Biochemist: The target is a RelA/SpoT domain-containing protein from Clostridia, possibly just one domain of it, and the binder is a 75-residue minibinder.

Target sequence: MINKREFLKEYNITEQEFREAEMEWSELEAIYANYKEIEDKLRRLGKEFVNDYLYDIERAGIHSYRYRTKAAGHLIEKIIRKRREAKEKYAEINRDNYYKYNTDLIGIRVLFLYREDWVHFHHYITTVFENNPDCYVVDRLHDFDEDITHNYIAERPKVYKRSGDSRIYDENLIEIKAGGIYRSLHYIIKYKGYYVEIQGRTLFEEGWSEVDHDIVYPYFQDDAMLKDFSTLLNRLSGMADEMSSYFRRMKMEREAERFLKED

Starting binder sequence: SFDLGFDEDDEEAFLRMFYDELSSPDFRDELREEFGDEFADRYGSEEWARKVVDKIRENKPRTIKEFLLVLLSLA

Predicted structure:
Amino acid sequence: MINKREFLKEYNITEQEFREAEMEWSELEAIYANYKEIEDKLRRLGKEFVNDYLYDIERAGIHSYRYRTKAAGHLIEKIIRKRREAKEKYAEINRDNYYKYNTDLIGIRVLFLYREDWVHFHHYITTVFENNPDCYVVDRLHDFDEDITHNYIAERPKVYKRSGDSRIYDENLIEIKAGGIYRSLHYIIKYKGYYVEIQGRTLFEEGWSEVDHDIVYPYFQDDAMLKDFSTLLNRLSGMADEMSSYFRRMKMEREAERFLKED
Amino acid sequence: SFDLGFDEDDEEAFLRMFYDELSSPDFRDELREEFGDEFADRYGSEEWARKVVDKIRENKPRTIKEFLLVLLSLA
Repeated sequence: MINKREFLKEYNITEQEFREAEMEWSELEAIYANYKEIEDKLRRLGKEFVNDYLYDIERAGIHSYRYRTKAAGHLIEKIIRKRREAKEKYAEINRDNYYKYNTDLIGIRVLFLYREDWVHFHHYITTVFENNPDCYVVDRLHDFDEDITHNYIAERPKVYKRSGDSRIYDENLIEIKAGGIYRSLHYIIKYKGYYVEIQGRTLFEEGWSEVDHDIVYPYFQDDAMLKDFSTLLNRLSGMADEMSSYFRRMKMEREAERFLKED
Repeated sequence: SFDLGFDEDDEEAFLRMFYDELSSPDFRDELREEFGDEFADRYGSEEWARKVVDKIRENKPRTIKEFLLVLLSLA
């Protein structure tokens, strides 16, 4: 059982903001309790997903991966926020269905050395899981398939990109969205009755996100110059990605030359 | 060696390219457009580009996160 006053204080939610969500605290407690009961199951499902599909990083076309499940407190904060922002969409959310509204209970990041490697992962994941618009149930909640043996891509694959990245992504394969300083591939898989969210990033993009999230935002968010510098740092990480693409090509040319000489 | 498997020669070539981009007039103009004159004069300068490269050579970051932390230290 979670204390309402302490929770709202911890997550910086005012009493007015909570009232705007138009949701009784007892309803949120019921969701929290149910989520605590299934957390271990979700961790095991996430580990199973990784072991079955991502452990062989060469087959998946990735450098590495990270895995976690959503913390129960963060789930409740998100529900309050979504009830405020999109009341009609979230009107029926309850202890029995919240997992159908929340695509990020199981979160995986796949990491690439090179921006161009996204296409290898894309082909892999869309070969392993059915990618059919008829299965895009994220925005069609009532079509959520209760068959735990039926797994598929549940939302059109998309990428949040910067200007200048467009020659890397193929709009015939993936929906391209503007990301500002945020760049990420995004896939939602319905897997054994739950959603798995996969975000794809380069190592530079992940590194910037960690620095910004762990250092700049929590300790220096009131410093306008440092926030602008963090935006610069993001641009510099993008520049480094471009330079890494150049060295990727040089490395491949050297390997081709060596192979020909050995023949 | 930014987790990219670079040898020392490749790292030095990377740093020369990085310096060239950071000290370019085009980069400075982009910073001016987005952040204004003071920011561009500070972080789009040849002096700052040199500080960045010198700091990276001094610290010899082994990971991409360490590389970015070196850059952050020059804020």

Where does the binder sit?

Structural biologist: On a mostly helical surface, formed mainly by target residues between L203 and R254, with a mix of nonpolar and charged side chains. The structures and binding effects here are all computed rather than measured, so they may be mistaken.

Biochemist: The first step is F35I, in the binder's second helix, where the phenylalanine rests against the target's D228 and T231. What happens?

Structural biologist: The design is predicted to bind worse, so F35 stays. The modelled complex is too uncertain to give new contacts. Possibly the shorter, branched isoleucine cannot cover the surface that the flat ring does.

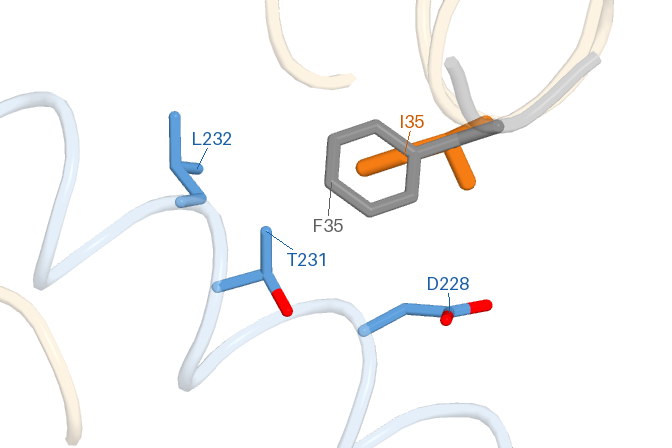
F35I beside target D228, T231 and L232, with the old side chain in gray, the new one in orange and target residues in blue. Only one of the repeated predictions is pictured each time, with dashes for its possible hydrogen bonds; the description keeps to bonds found in a majority of the models.

Biochemist: W48, in the binder's fourth helix, lies against target F229 and L236. What does W48V do?

Structural biologist: The predicted effect is strongly negative, and the swap is dropped. The binder cannot be placed reliably, but valine is so much smaller than tryptophan that it probably leaves a cavity, which could disturb both the interface and the binder's own fold.

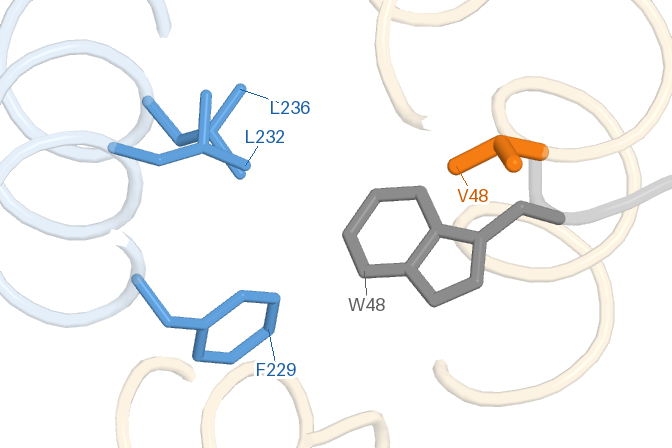
W48V with the target's F229, L232 and L236.

Biochemist: A75 ends the binder chain and touches target F229. How does A75L fare?

Structural biologist: It is expected to hurt, so alanine remains. Leucine reaches target L232 as well as F229, but elsewhere binder F27 loses L232, binder F39 loses target M225, and binder E34 loses its salt bridge to target R235. The extra bulk may push neighboring helices out of position.

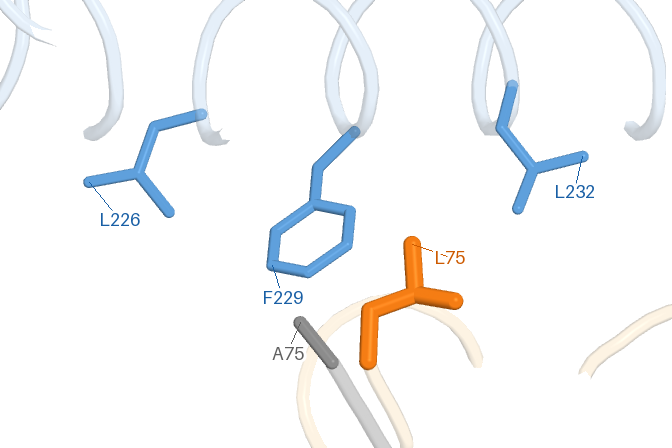
A75L near target L226, F229 and L232.

Biochemist: In the binder's fifth helix, L71 meets target L233 and L236. What about L71E?

Structural biologist: That is predicted to destabilize the complex greatly, and L71 is kept. No trustworthy arrangement emerges. The likely cost is burying a charge against leucines, which cannot replace the water that a carboxylate gives up.

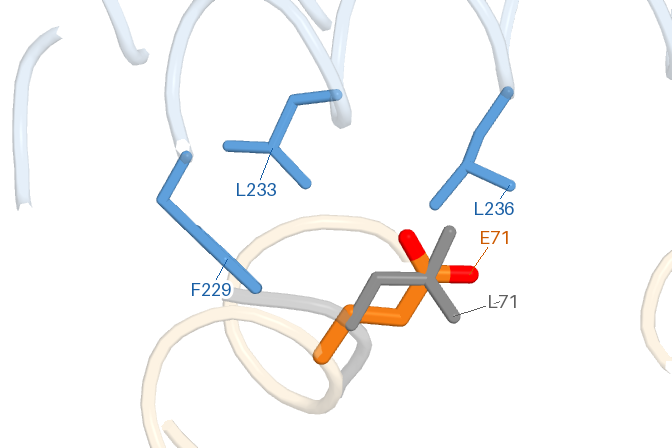
L71E alongside target F229, L233 and L236.

Biochemist: E30, in the binder's second helix, forms a salt bridge with target R235. Does E30D change anything?

Structural biologist: Predicted binding is about the same, so the swap is not taken up. Aspartate still pairs with R235, presumably because the long, flexible arginine can accommodate a shorter partner.

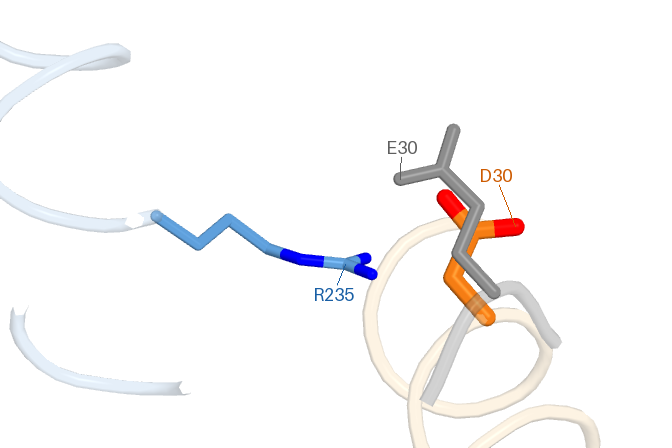
E30D and the target's R235.

Biochemist: Back in the fifth helix, binder L69 leans on target V211. What comes of L69V?

Structural biologist: The predicted effect is neutral, and leucine stays. Valine only grazes V211, which suggests that close packing at this spot contributes little.

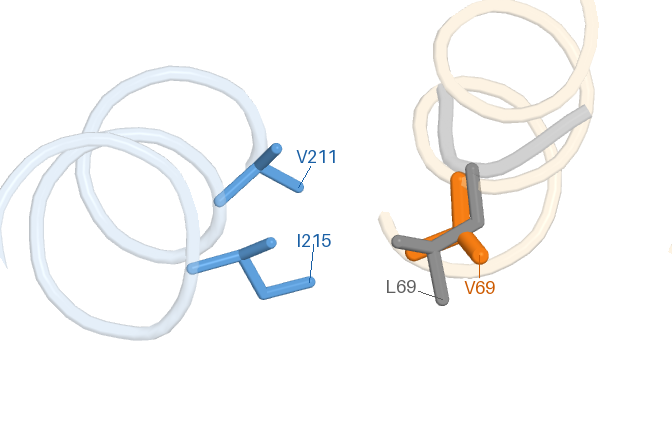
L69V next to target V211 and I215.

Biochemist: E21, in the binder's first helix, lies along target M239. And with E21S?

Structural biologist: It is expected neither to help nor to hurt, so the starting sequence is still the best design so far. Serine hardly reaches M239, and binder F18 also loses touch with it. That methionine seems to tolerate looser coverage.

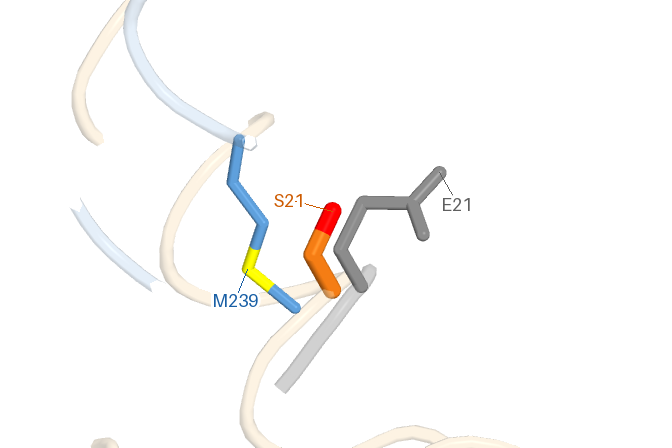
E21S with target M239.

Biochemist: I64, in the binder's fifth helix, sits against target L203 and F204. What does I64T bring?

Structural biologist: This variant is predicted to bind more tightly and becomes the best design so far. Threonine keeps those contacts and adds a hydrogen bond to the backbone of L203. It branches like isoleucine but carries a hydroxyl, so it plausibly preserves the fit while satisfying a polar backbone group.

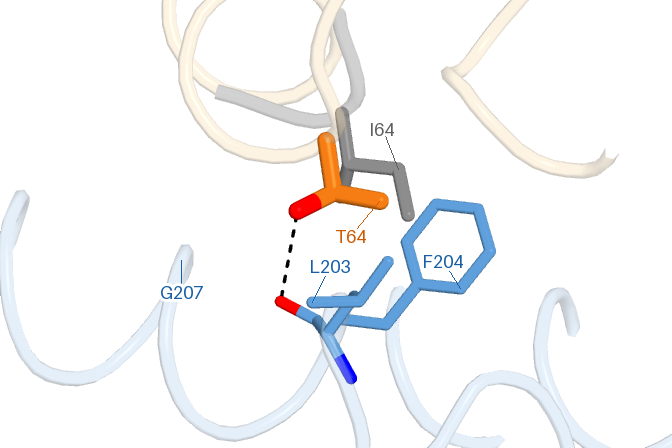
I64T beside target L203, F204 and G207.

Biochemist: With T64 in place, the next step is A13E, in the binder's first helix, where alanine touches target F247. What follows?

Structural biologist: No real change in binding is predicted, and A13 is retained. Glutamate also rests on F247, perhaps using its methylene groups while its charge stays in water.

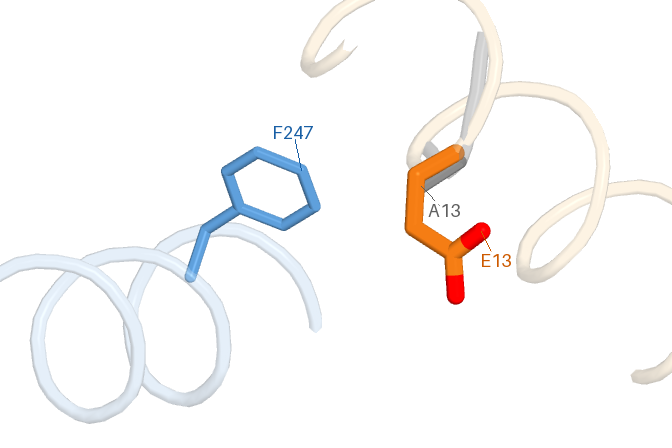
A13E and the target's F247.

Biochemist: F6, in the binder's opening loop, also contacts target F247. How about F6L?

Structural biologist: The predicted effect is positive, so L6 joins T64 in the best design so far. Leucine meets the same F247, and the contacts alone do not explain the gain. A smaller nonpolar side chain might settle more easily between the loop and that ring.

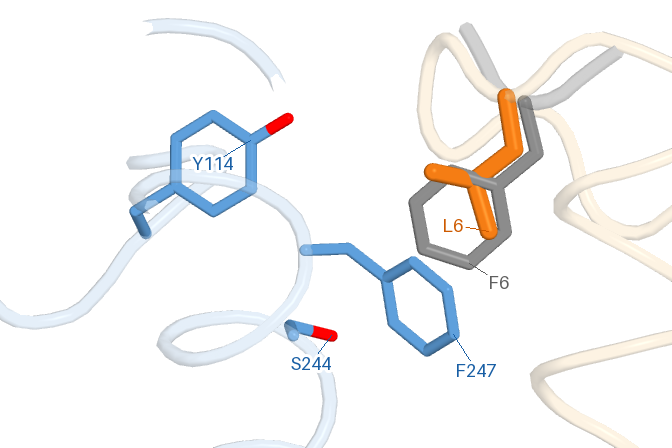
F6L with target Y114, S244 and F247.

Biochemist: In that design, D10 of the binder's first helix touches target F247 and makes a salt bridge with target R254. What does D10N do?

Structural biologist: It is predicted to bind far more weakly, so aspartate stays. Asparagine keeps the F247 contact but loses the salt bridge, while binder E21 picks up target M243. The missing charge may contribute, though one swap cannot establish it as the cause.

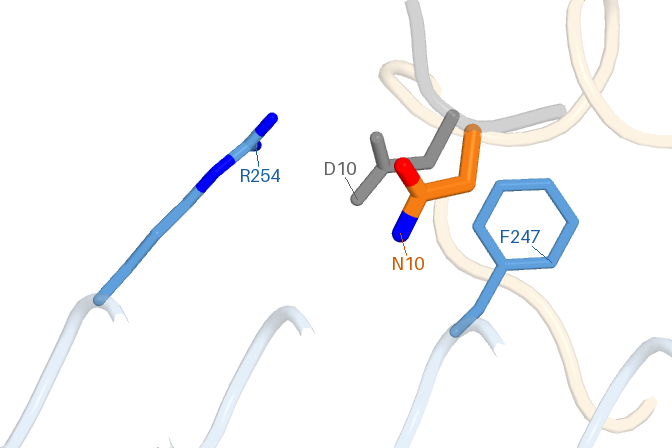
D10N near target F247 and R254.

Biochemist: Returning to binder L71, against target L233 and L236, what is the effect of L71M?

Structural biologist: Predicted binding holds about level, and leucine is kept. Methionine touches the same target leucines. Taken with L71E, this suggests that the position needs nonpolar character more than one exact shape.

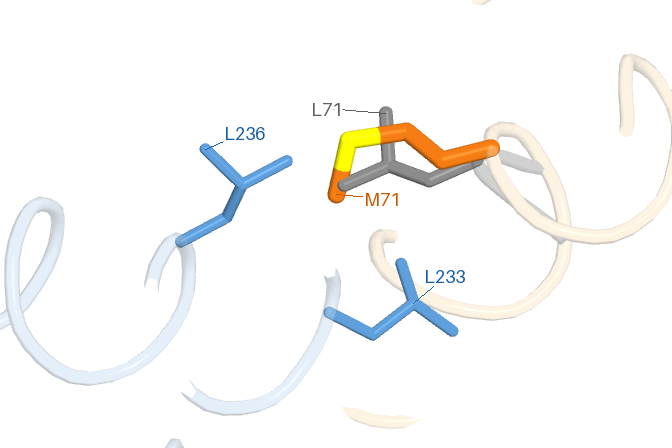
L71M beside target L233 and L236.

Biochemist: One turn away, binder L68 now contacts target G207 and W208. What happens with L68F?

Structural biologist: The swap is predicted to stabilize the complex, and it is carried forward with L6 and T64. The ring keeps G207 and W208 and also reaches target F204, V211, L233 and S237. Glycine has no side chain, so G207 probably leaves a hollow that phenylalanine fills more completely. That apparently outweighs the loss of binder K65's salt bridge to target E210 and of binder L71's contact with target L236.

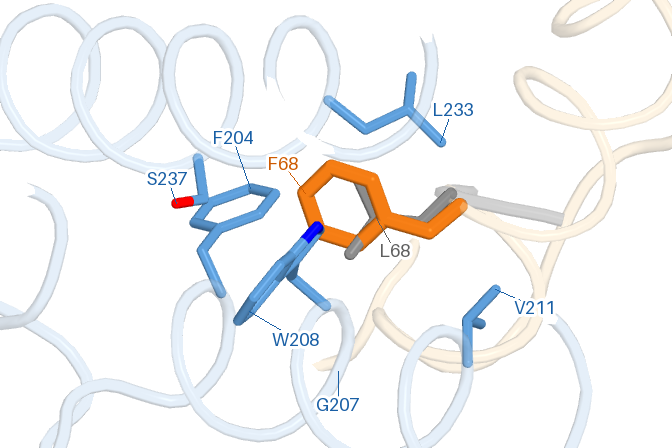
L68F with target F204, G207, W208, V211, L233 and S237.

Biochemist: M17, in the binder's first helix, lies against target M243 and Y246. How does M17L compare?

Structural biologist: It is predicted to bind about equally well, so methionine remains. Leucine keeps those neighbors and adds target F247. Either nonpolar side chain seems adequate, and an added contact need not bring a gain.

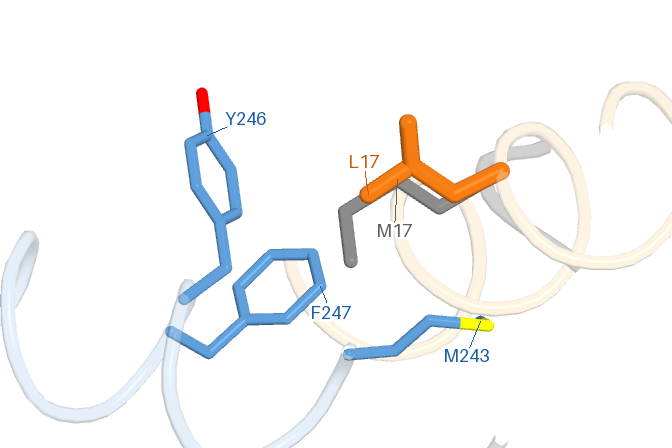
M17L alongside target M243, Y246 and F247.

Biochemist: Binder D10 still touches target F247 and pairs with target R254. What about D10Q?

Structural biologist: The predicted effect is negligible, and D10 stays. Glutamine makes no salt bridge and only brushes F247, while binder F18 gains contact with target L236. Since glutamine is uncharged too, losing the bridge cannot by itself account for D10N. Glutamine generally suits helices better than asparagine, which may matter, but the contacts leave the difference unresolved.

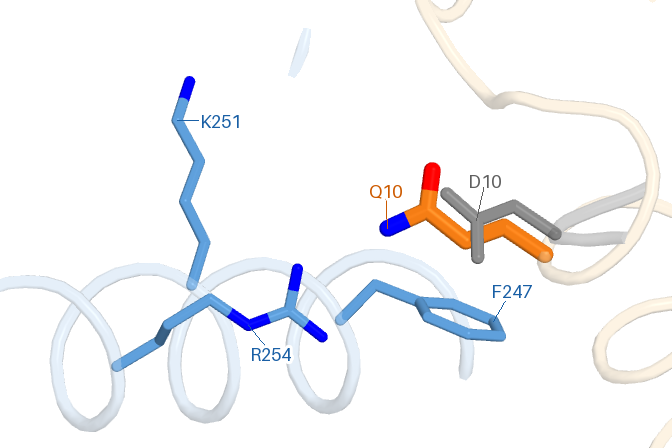
D10Q near target F247, K251 and R254.

Biochemist: Y43, in the binder's third helix, rests on target F229 and L232. What does Y43F give?

Structural biologist: Essentially unchanged predicted binding, so tyrosine is retained. Phenylalanine keeps those contacts and reaches target M225, which binder F39 gives up, and binder F18 gains target L236. The hydroxyl appears dispensable.

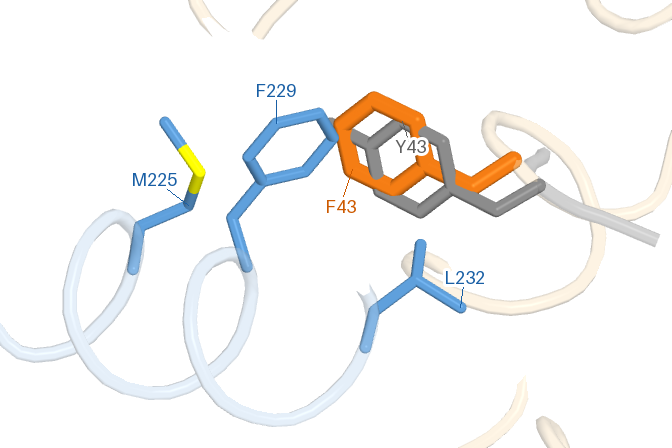
Y43F with target M225, F229 and L232.

Biochemist: And Y43I, replacing that same tyrosine on target F229 and L232?

Structural biologist: This one is predicted to bind worse and is set aside. Isoleucine holds on to F229 but loses L232, although binder F18 again gains target L236. Since phenylalanine is tolerated, the reach of an aromatic ring is probably what counts here.

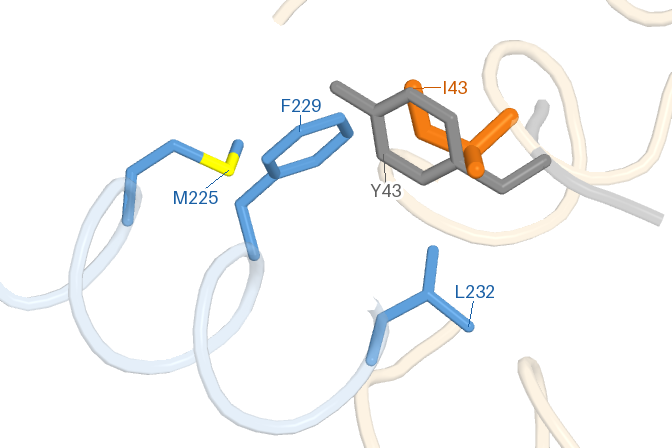
Y43I with target M225, F229 and L232.

Biochemist: Which design comes out best overall?

Structural biologist: The one carrying F6L+I64T+L68F. It is predicted to bind far better than the starting design, and its interface is modelled with confidence.

Final binder sequence: SFDLGLDEDDEEAFLRMFYDELSSPDFRDELREEFGDEFADRYGSEEWARKVVDKIRENKPRTTKEFFLVLLSLA

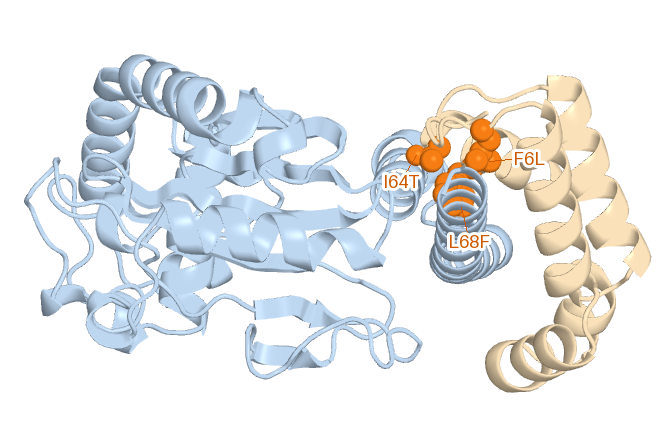
The whole final complex, with the target in pale blue, the binder in pale orange and the side chains changed by F6L+I64T+L68F as orange spheres.

Biochemist: So what does this target want from a binder?

Structural biologist: The predictions favor a broad nonpolar face, much of it supplied by the binder's fifth helix. There they prefer phenylalanine at 68, over target G207 and W208, and threonine at 64, which can hydrogen-bond to the backbone of target L203. Binder position 71 calls for a nonpolar side chain, leucine or methionine, against target L233. In the binder's opening loop, leucine at 6 is favored over phenylalanine beside target F247.

Around target D228 to L232, they favor keeping the binder's aromatics: F35, W48, and tyrosine or phenylalanine at 43. Binder positions 13, 17, 21, 30 and 69 each tolerate the one alternative tried, and position 10 accepts aspartate or glutamine. The predictions argue against isoleucine at 35 or 43 and leucine in place of the small alanine at 75, and most strongly against valine at 48, glutamate at 71 and asparagine at 10.